Student: The target is an Enterococcus protein with an Activator of Hsp90 ATPase homologue 1/2-like C-terminal domain, shown whole or in part: MTKIAVTVTHDFQLIPETIYQAWTQPEILKKWLFHDGELIQCDNHLEINGYFIFTDHRNGQDVQHIGHYLTLEKPNRLQFTWGVVDDLPASSLVTIDIQATPSGSQVTLIHQIDKQWETYVPQIKQSWAKMLQQIEDFIV

The starting binder is a nanobody, numbered sequentially along its chain: QVQLVESGGGLVQPRGSLRLSCAASGFTSSIKAMSWYRQAPGKEREMVSTINIGDGSTNYSDSVKGRFTISRDNAKNTVYLHMNSLKPEDTAVYYCNAYSDSGIPWGQGTQVTVSS

Predicted structure:
Amino acid sequence: MTKIAVTVTHDFQLIPETIYQAWTQPEILKKWLFHDGELIQCDNHLEINGYFIFTDHRNGQDVQHIGHYLTLEKPNRLQFTWGVVDDLPASSLVTIDIQATPSGSQVTLIHQIDKQWETYVPQIKQSWAKMLQQIEDFIV
Amino acid sequence: QVQLVESGGGLVQPRGSLRLSCAASGFTSSIKAMSWYRQAPGKEREMVSTINIGDGSTNYSDSVKGRFTISRDNAKNTVYLHMNSLKPEDTAVYYCNAYSDSGIPWGQGTQVTVSS
């Protein structure tokens, strides 16, 4: 399957360790993930090949986001598969690179999706940009 | 809880064929999809194929497309991976997993070795 990459970059006034924890600790995830809804399930088995289930409740509907961790290089890199249970077998890959800067950190998020979803790239990019801003807004 | 047991691995010659089985037990009515992954030494576990239990749709990695086929026997809660035209680079431990509302368990894995 042909993949295309959606890339979003965000500068934080938070050190890399704090950003890594925001993506990996359930208590912190609940503060920012899926900010337009409610994170009602946050099962997170943080180990190589461990799974997660993040359930977003909004508008009377539950959407279960699922995946497995492939890379866990604290505090600089996370890589995991990303999908929605009801859309299986569709799946994608997310890579989060976290680099220290003089004022905090820079995060580069790369979401590799199947080319058949190319028309949704602007919406996917906007959604990730919003979610990264929510980290800054709600965990600081 | 869902438990998964893989079987059918072994040593096979290049261009040979092999069928893997993954038997699900326990709370199998909650399963939405089942997948095969594989992991070669020193590499990350990678998706091989997935089948949606509800509509039967399938997905394959590019490396196996046209050579491998995933199928399910609904009556036995068993998923098969039919592997044809095997290559040395298919050598790996093959893992089954099941996607359910309450968890995504793995089996223990079954070794496939394609001799050179």
């Amino acid at each position: 399957m042909t993949k295309i990459a959606v890339t979003v970059t965000h500068d934080f006034q938070l050190i890399p360790e704090t950003i890594y924890q925001a993506w990996t600790q359930p208590e912190i995830l609940k503060k920012w993930l899926f900010h337009d809804g409610e994170l009602i399930q946050c099962d997170n088995h943080l180990e190589i090949n461990g799974y997660f289930i993040f359930t977003d409740h909004r508008n009377g509907q539950d959407v279960q986001h699922i995946g497995h961790y492939l890379t866990l290089e604290k505090p600089n890199r996370l890589q995991f598969t990303w999908g929605v249970v009801d859309d299986l077998p569709a799946s994608s890959l997310v890579t989060i690179d976290i680099q220290a800067t003089p004022s905090g950190s820079q995060v580069t998020l790369i979401h590799q999706i199947d080319k058949q979803w190319e028309t949704y790239v602007p919406q996917i990019k906007q959604s990730w940009a919003k979610m990264l801003q929510q980290i800054e807004d709600f965990i600081v | 809880q869902v438990q998964l047991v893989e079987s059918g691995g072994g040593l096979v010659q290049p261009r040979g064929s092999l069928r893997l089985s993954c038997a699900a037990s326990g709370f199998t009515s909650s399963i939405k999809a089942m997948s095969w992954y594989r992991q070669a030494p020193g590499k990350e576990r990678e998706m091989v194929s997935t089948i949606n239990i509800g509509d039967g749709s399938t997905n394959y990695s590019d490396s196996v497309k046209g050579r491998f086929t995933i199928s399910r026997d609904n009556a036995k809660n068993t998923v098969y991976l039919h592997m044809n035209s095997l290559k040395p680079e298919d050598t790996a431990v093959y893992y089954c997993n099941a996607y359910s509302d309450s968890g995504i368990p793995w089996g223990q894995g079954t070794q496939v070795t394609v001799s050179s």

Where is the site?

Tutor: It spans target strand residues including Y51, I53, I66 and H68, plus helical V85 and loop residues L88 and P89. All structures and outcomes here are computed, not measured. Each step modifies the best design so far, the template, which changes only when I say so.

Student: First come N59A in CDR2 and I104M in CDR3. N59 rests on target P89 and hydrogen-bonds to its backbone; I104 lies against target Y51, I53 and I66. What happens to the interaction?

Tutor: It is predicted to tighten, and this becomes the template. A59 keeps the P89 contact without the bond, M104 trades target I53 for H68, and binder W106 gains packing against target N49. Flexible methionine may fit the strands better, though either replacement could be responsible.

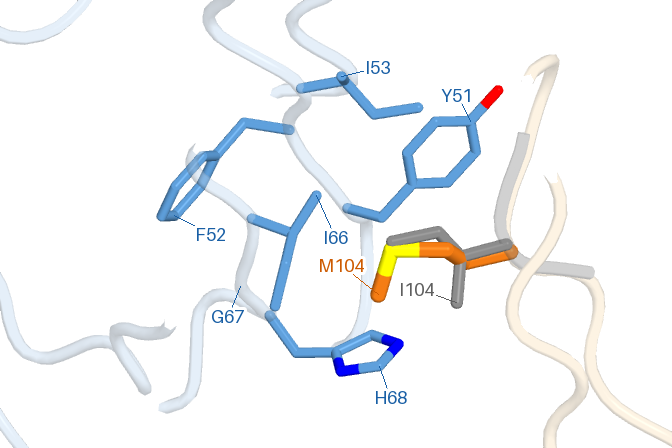
I104M beside target Y51, I53, I66 and H68, with the old side chain gray, the new orange and target residues blue. Only one of the repeated predictions is pictured each time, with dashes for its possible hydrogen bonds; the text goes by what most predictions agree on, which may be fewer bonds.

Student: What is the expected effect of A33P and N52R? A33 in CDR1 touches target L88, whose backbone hydrogen-bonds to N52 in CDR2.

Tutor: Much weaker predicted binding. P33 still touches L88, and R52 keeps the bond while also reaching target V85 and D86. But binder Y99 shifts from target L88 to I53, and W106 loses its new packing, so arginine's length or proline's rigidity may disturb the fit.

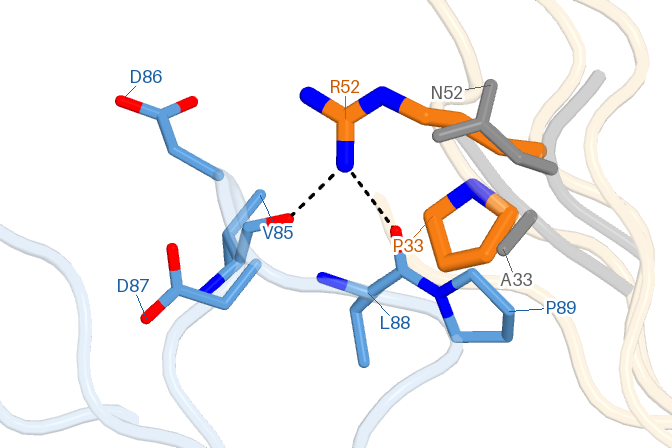
N52R and A33P near target V85, D86 and L88.

Student: How does binding shift with A59T and Y99V? A59 contacts target P89; Y99, in CDR3, contacts target I66 and L88.

Tutor: The prediction hardly moves, and the template stays. Both new residues keep those contacts, so valine apparently supplies enough nonpolar surface here.

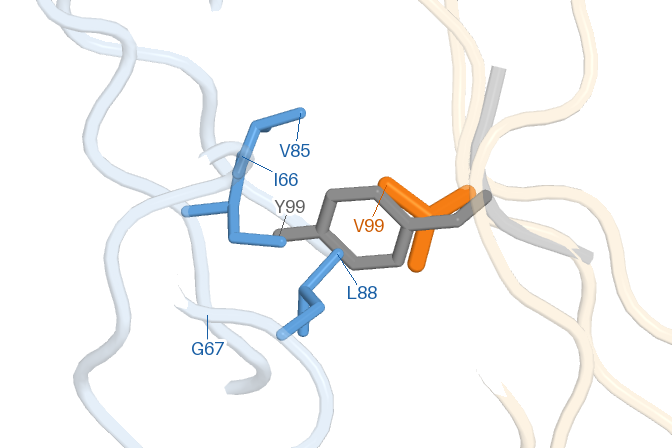
Y99V beside target I66, V85 and L88.

Student: Would T50R and T58K make the complex more or less stable? In CDR2, T50 sits against target P89 and T58 only grazes it.

Tutor: Far less stable, as modelled, with no reliable pose. Long, charged side chains plausibly suit the nonpolar proline ring poorly.

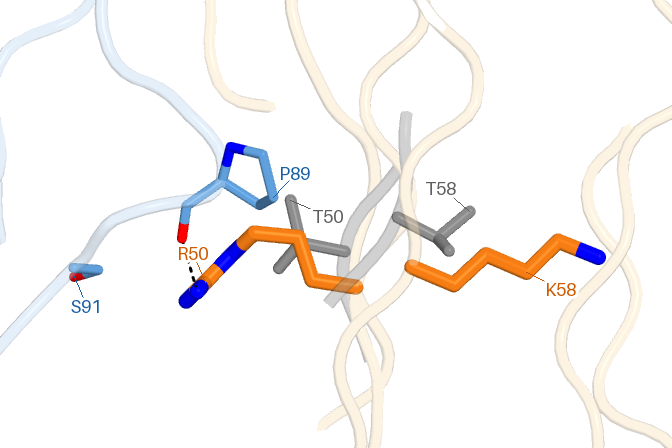
T50R and T58K near target P89 and S91.

Student: What do S100H and S102G in CDR3 do? Both serines skim target I53, and S102 also skims Y51.

Tutor: They tighten the predicted interaction, giving a new template. H100 makes no lasting contact and G102 just brushes Y51. Binder Y99 gains a hydrogen bond to target Q64 and leaves L88, while binder K32 eases off target V85. The benefit may be indirect, through the loop's shape.

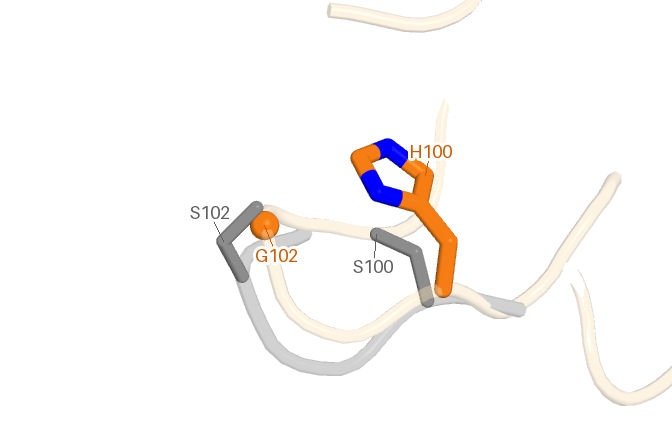
S102G and S100H, with no target residue close enough to draw.

Student: What should I expect from S57F and Y99R? S57 in CDR2 grazes target L88 and P89; Y99 bonds to target Q64 and rests on I66 and V85.

Tutor: Sharply diminished binding is expected, and the binder cannot be placed confidently. Arginine would bring charge onto a nonpolar patch, though phenylalanine's bulk could also matter.

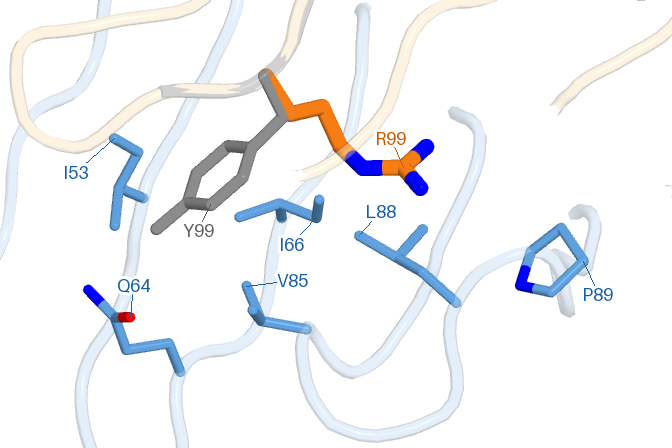
Y99R laid onto the earlier design's pose, near target Q64, I66 and V85.

Student: Does binding shift with K32I and G103D? K32 in CDR1 lightly touches target Q64 and V85, as G103 in CDR3 does target Y51 and I53.

Tutor: It shifts far downward in the prediction, leaving no trustworthy pose. Aspartate may restrict the loop or put charge against hydrophobic neighbours, but K32I could contribute.

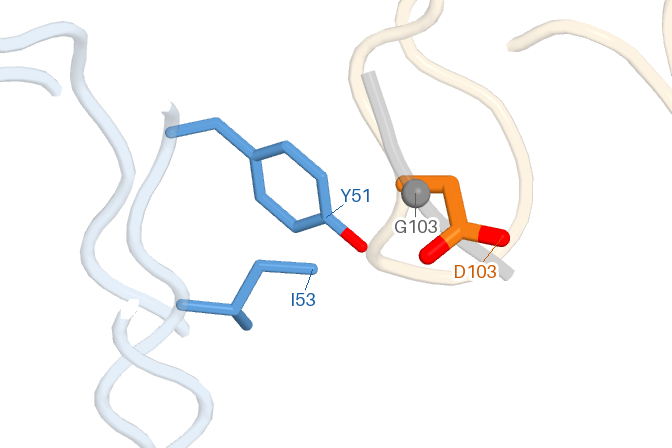
G103D laid onto the earlier design's pose, near target Y51 and I53.

Student: T50 and A59 both contact target P89. Is the complex more or less stable with T50A and A59L?

Tutor: Less stable, by prediction. L59 keeps its contact and binder Y99 regains target L88, but A50 scarcely reaches P89. Leucine may not make up for threonine's lost packing.

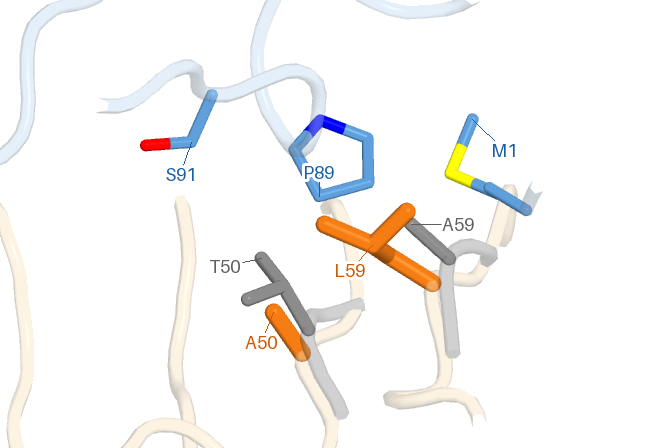
A59L and T50A near target M1, P89 and S91.

Student: What do T50L and Y99M do to the interaction? T50 meets target P89, and Y99 meets target Q64, I66 and V85.

Tutor: The modelled interaction loosens greatly, and the pose is uncertain. Leucine may crowd P89, and methionine cannot reproduce tyrosine's hydroxyl bond.

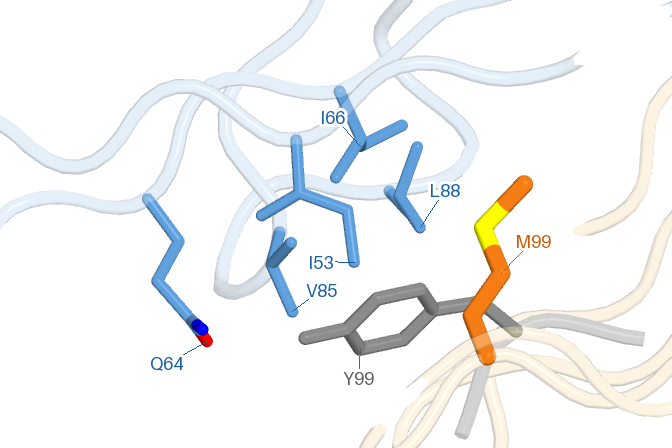
Y99M near target Q64, I66 and V85.

Student: And the effect of T50L with G102S, where T50 contacts target P89 and G102 brushes target Y51?

Tutor: Binding is expected to fall steeply, again without a dependable pose. Earlier templates accommodate S102, so suspicion falls more on leucine, although reversing S102G may cost something too.

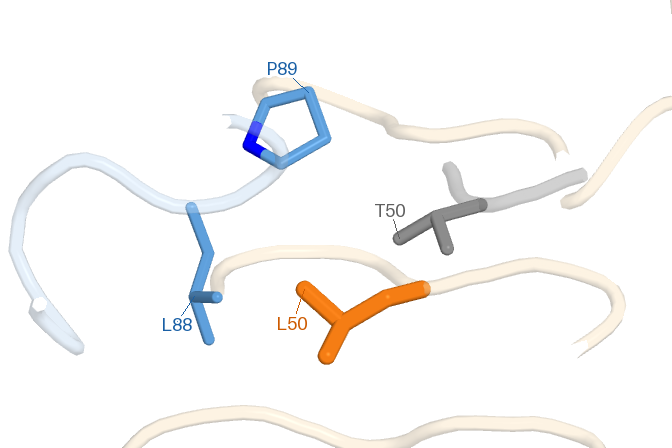
T50L beside target L88 and P89.

Student: How does binding shift with N97Y and Y99L? These CDR3 residues hydrogen-bond to target H68 and Q64 respectively, and Y99 also covers target I66 and V85.

Tutor: Far downward, as computed, with no convincing placement. Both bonding groups are replaced, and a ring at 97 may be too large.

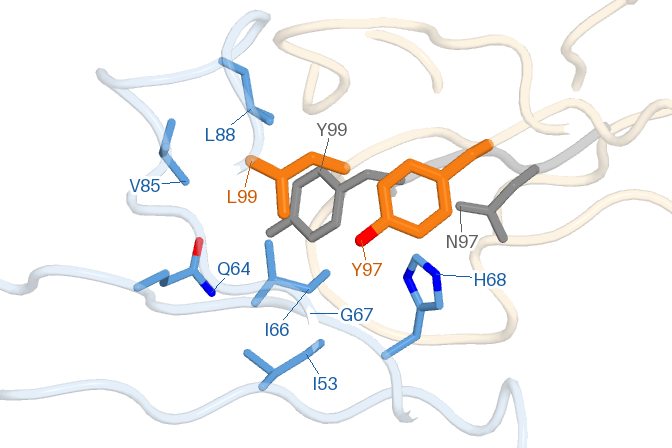
Y99L and N97Y near target Q64, I66, H68 and V85.

Student: Would Y99F and G102Y raise or lower stability? Y99 engages target Q64, I66 and V85; G102 skims target Y51.

Tutor: Predicted stability is much lower. F99 packs against target I53, I66 and V85 but lacks the hydroxyl for Q64. Y102 still only skims Y51, and binder N52 adds packing on target L88. The lost bond or the lost glycine flexibility could explain it.

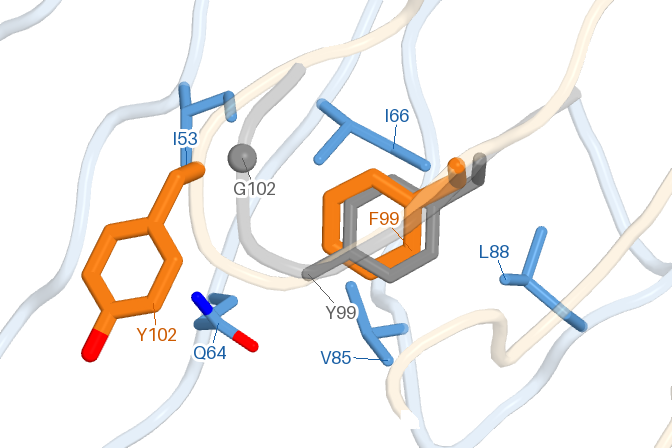
Y99F and G102Y near target I53, Q64, I66 and V85.

Student: What does S57T do alongside Y99R? S57 is at the edge of target L88 and P89, and Y99 against target Q64, I66 and V85.

Tutor: The predicted interaction loosens drastically, and no pose is credible. S57T is a small change, which points toward the arginine.

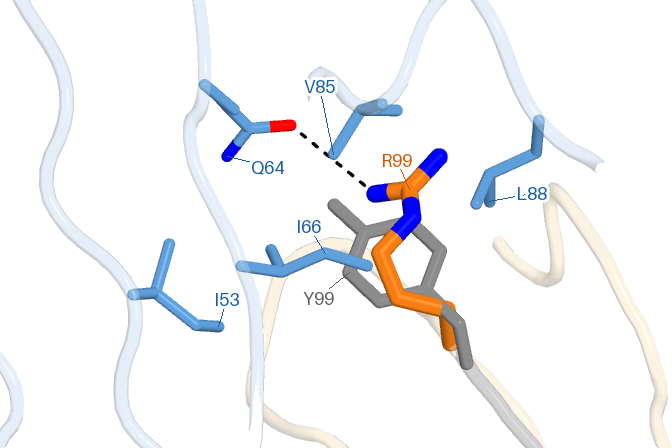
Y99R near target Q64, I66 and V85.

Student: What is expected of A59N and M104F? A59 touches target P89, and M104 target Y51 and I66.

Tutor: Diminished predicted binding. N59 restores the bond to P89's backbone, and F104 adds target G67 and H68 to its contacts. Those gains do not explain the decline.

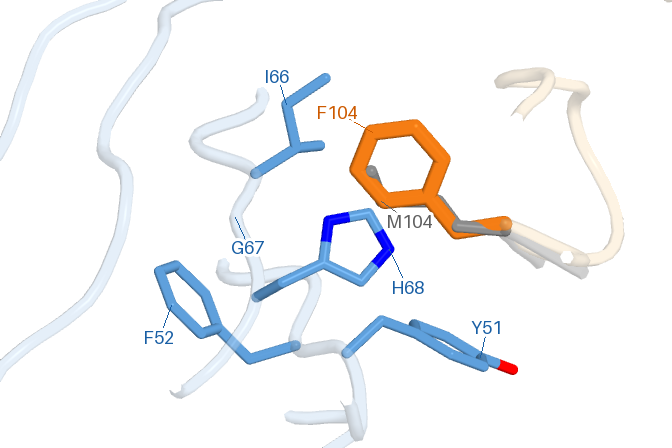
M104F beside target Y51, I66, G67 and H68.

Student: Is there a shift with N52L and G102Y? N52 bonds to the backbone of target L88, and G102 grazes target Y51.

Tutor: A large downward one is predicted, with the pose unresolved. Leucine's side chain cannot make that bond, but G102Y is in another poor variant too, so the blame is unclear.

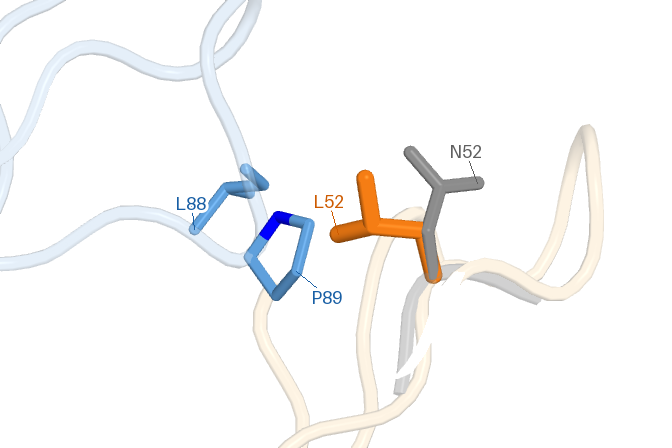
N52L laid onto the earlier design's pose, near target L88 and P89.

Student: How stable is the complex with S57Y and Y99L? S57 brushes target L88 and P89; Y99 contacts target Q64, I66 and V85.

Tutor: Much less stable in the model, and its arrangement is uncertain. Leucine forfeits the Q64 bond, but valine is tolerated on an earlier template, so bulk at 57 may share responsibility.

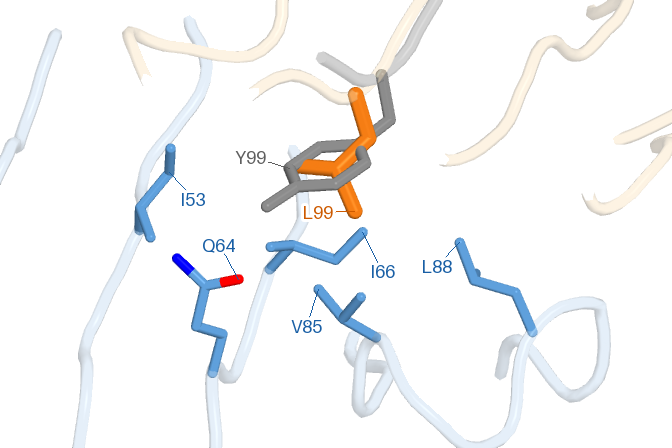
Y99L near target Q64, I66 and V85.

Student: What do N52W and G103Y do? N52 bonds to target L88's backbone, and G103 lightly touches target Y51 and I53.

Tutor: They greatly loosen the predicted interaction, and no firm pose emerges. Two large rings may not fit where small residues sit.

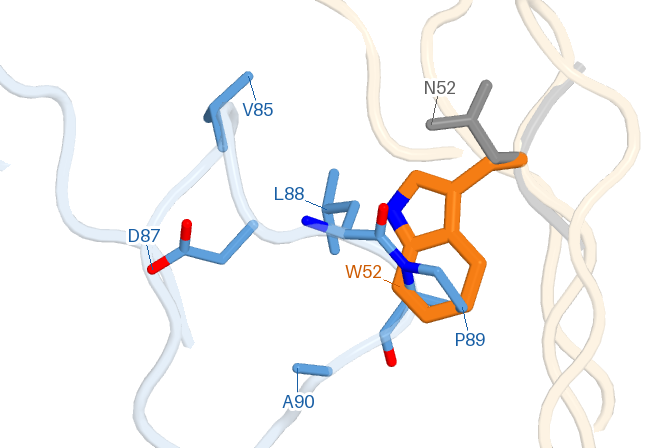
N52W laid onto the earlier design's pose, near target V85, L88 and P89.

Student: Which design is best overall?

Tutor: The template carrying N59A, S100H, S102G and I104M: QVQLVESGGGLVQPRGSLRLSCAASGFTSSIKAMSWYRQAPGKEREMVSTINIGDGSTAYSDSVKGRFTISRDNAKNTVYLHMNSLKPEDTAVYYCNAYHDGGMPWGQGTQVTVSS

It is predicted to bind far better than the start, with moderate confidence in the interface.

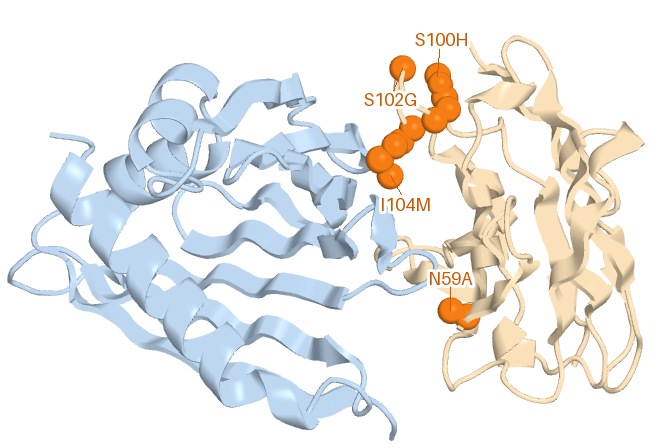
The final complex, with the target pale blue, the binder pale orange and side chains that differ from the start as orange spheres.

Student: What does this target want from a binder?

Tutor: Replacements come in pairs, so individual preferences are inferences. Over the target's strands, the predictions favor flexible, nonpolar M104 against Y51 and I66, N97 bonding to H68, and Y99 covering I66 and V85 while bonding to Q64. Valine at 99 is tolerated before that bond appears; afterward, every variant lacking the tyrosine fares far worse.

Around target L88 and P89, they favor compact binder residues: A33, T50, alanine or threonine at 59, and N52 for its bond to the target's backbone. Framework residues E44, R45, D62 and W106, untested here, hold target T71, N49, M1 and H68.

The predictions favor keeping H100 and the glycines at binder positions 102 and 103, and avoiding bulk at 50, 52 and 57 or charge against the target's nonpolar patches. Extra contacts alone do not ensure better predicted binding.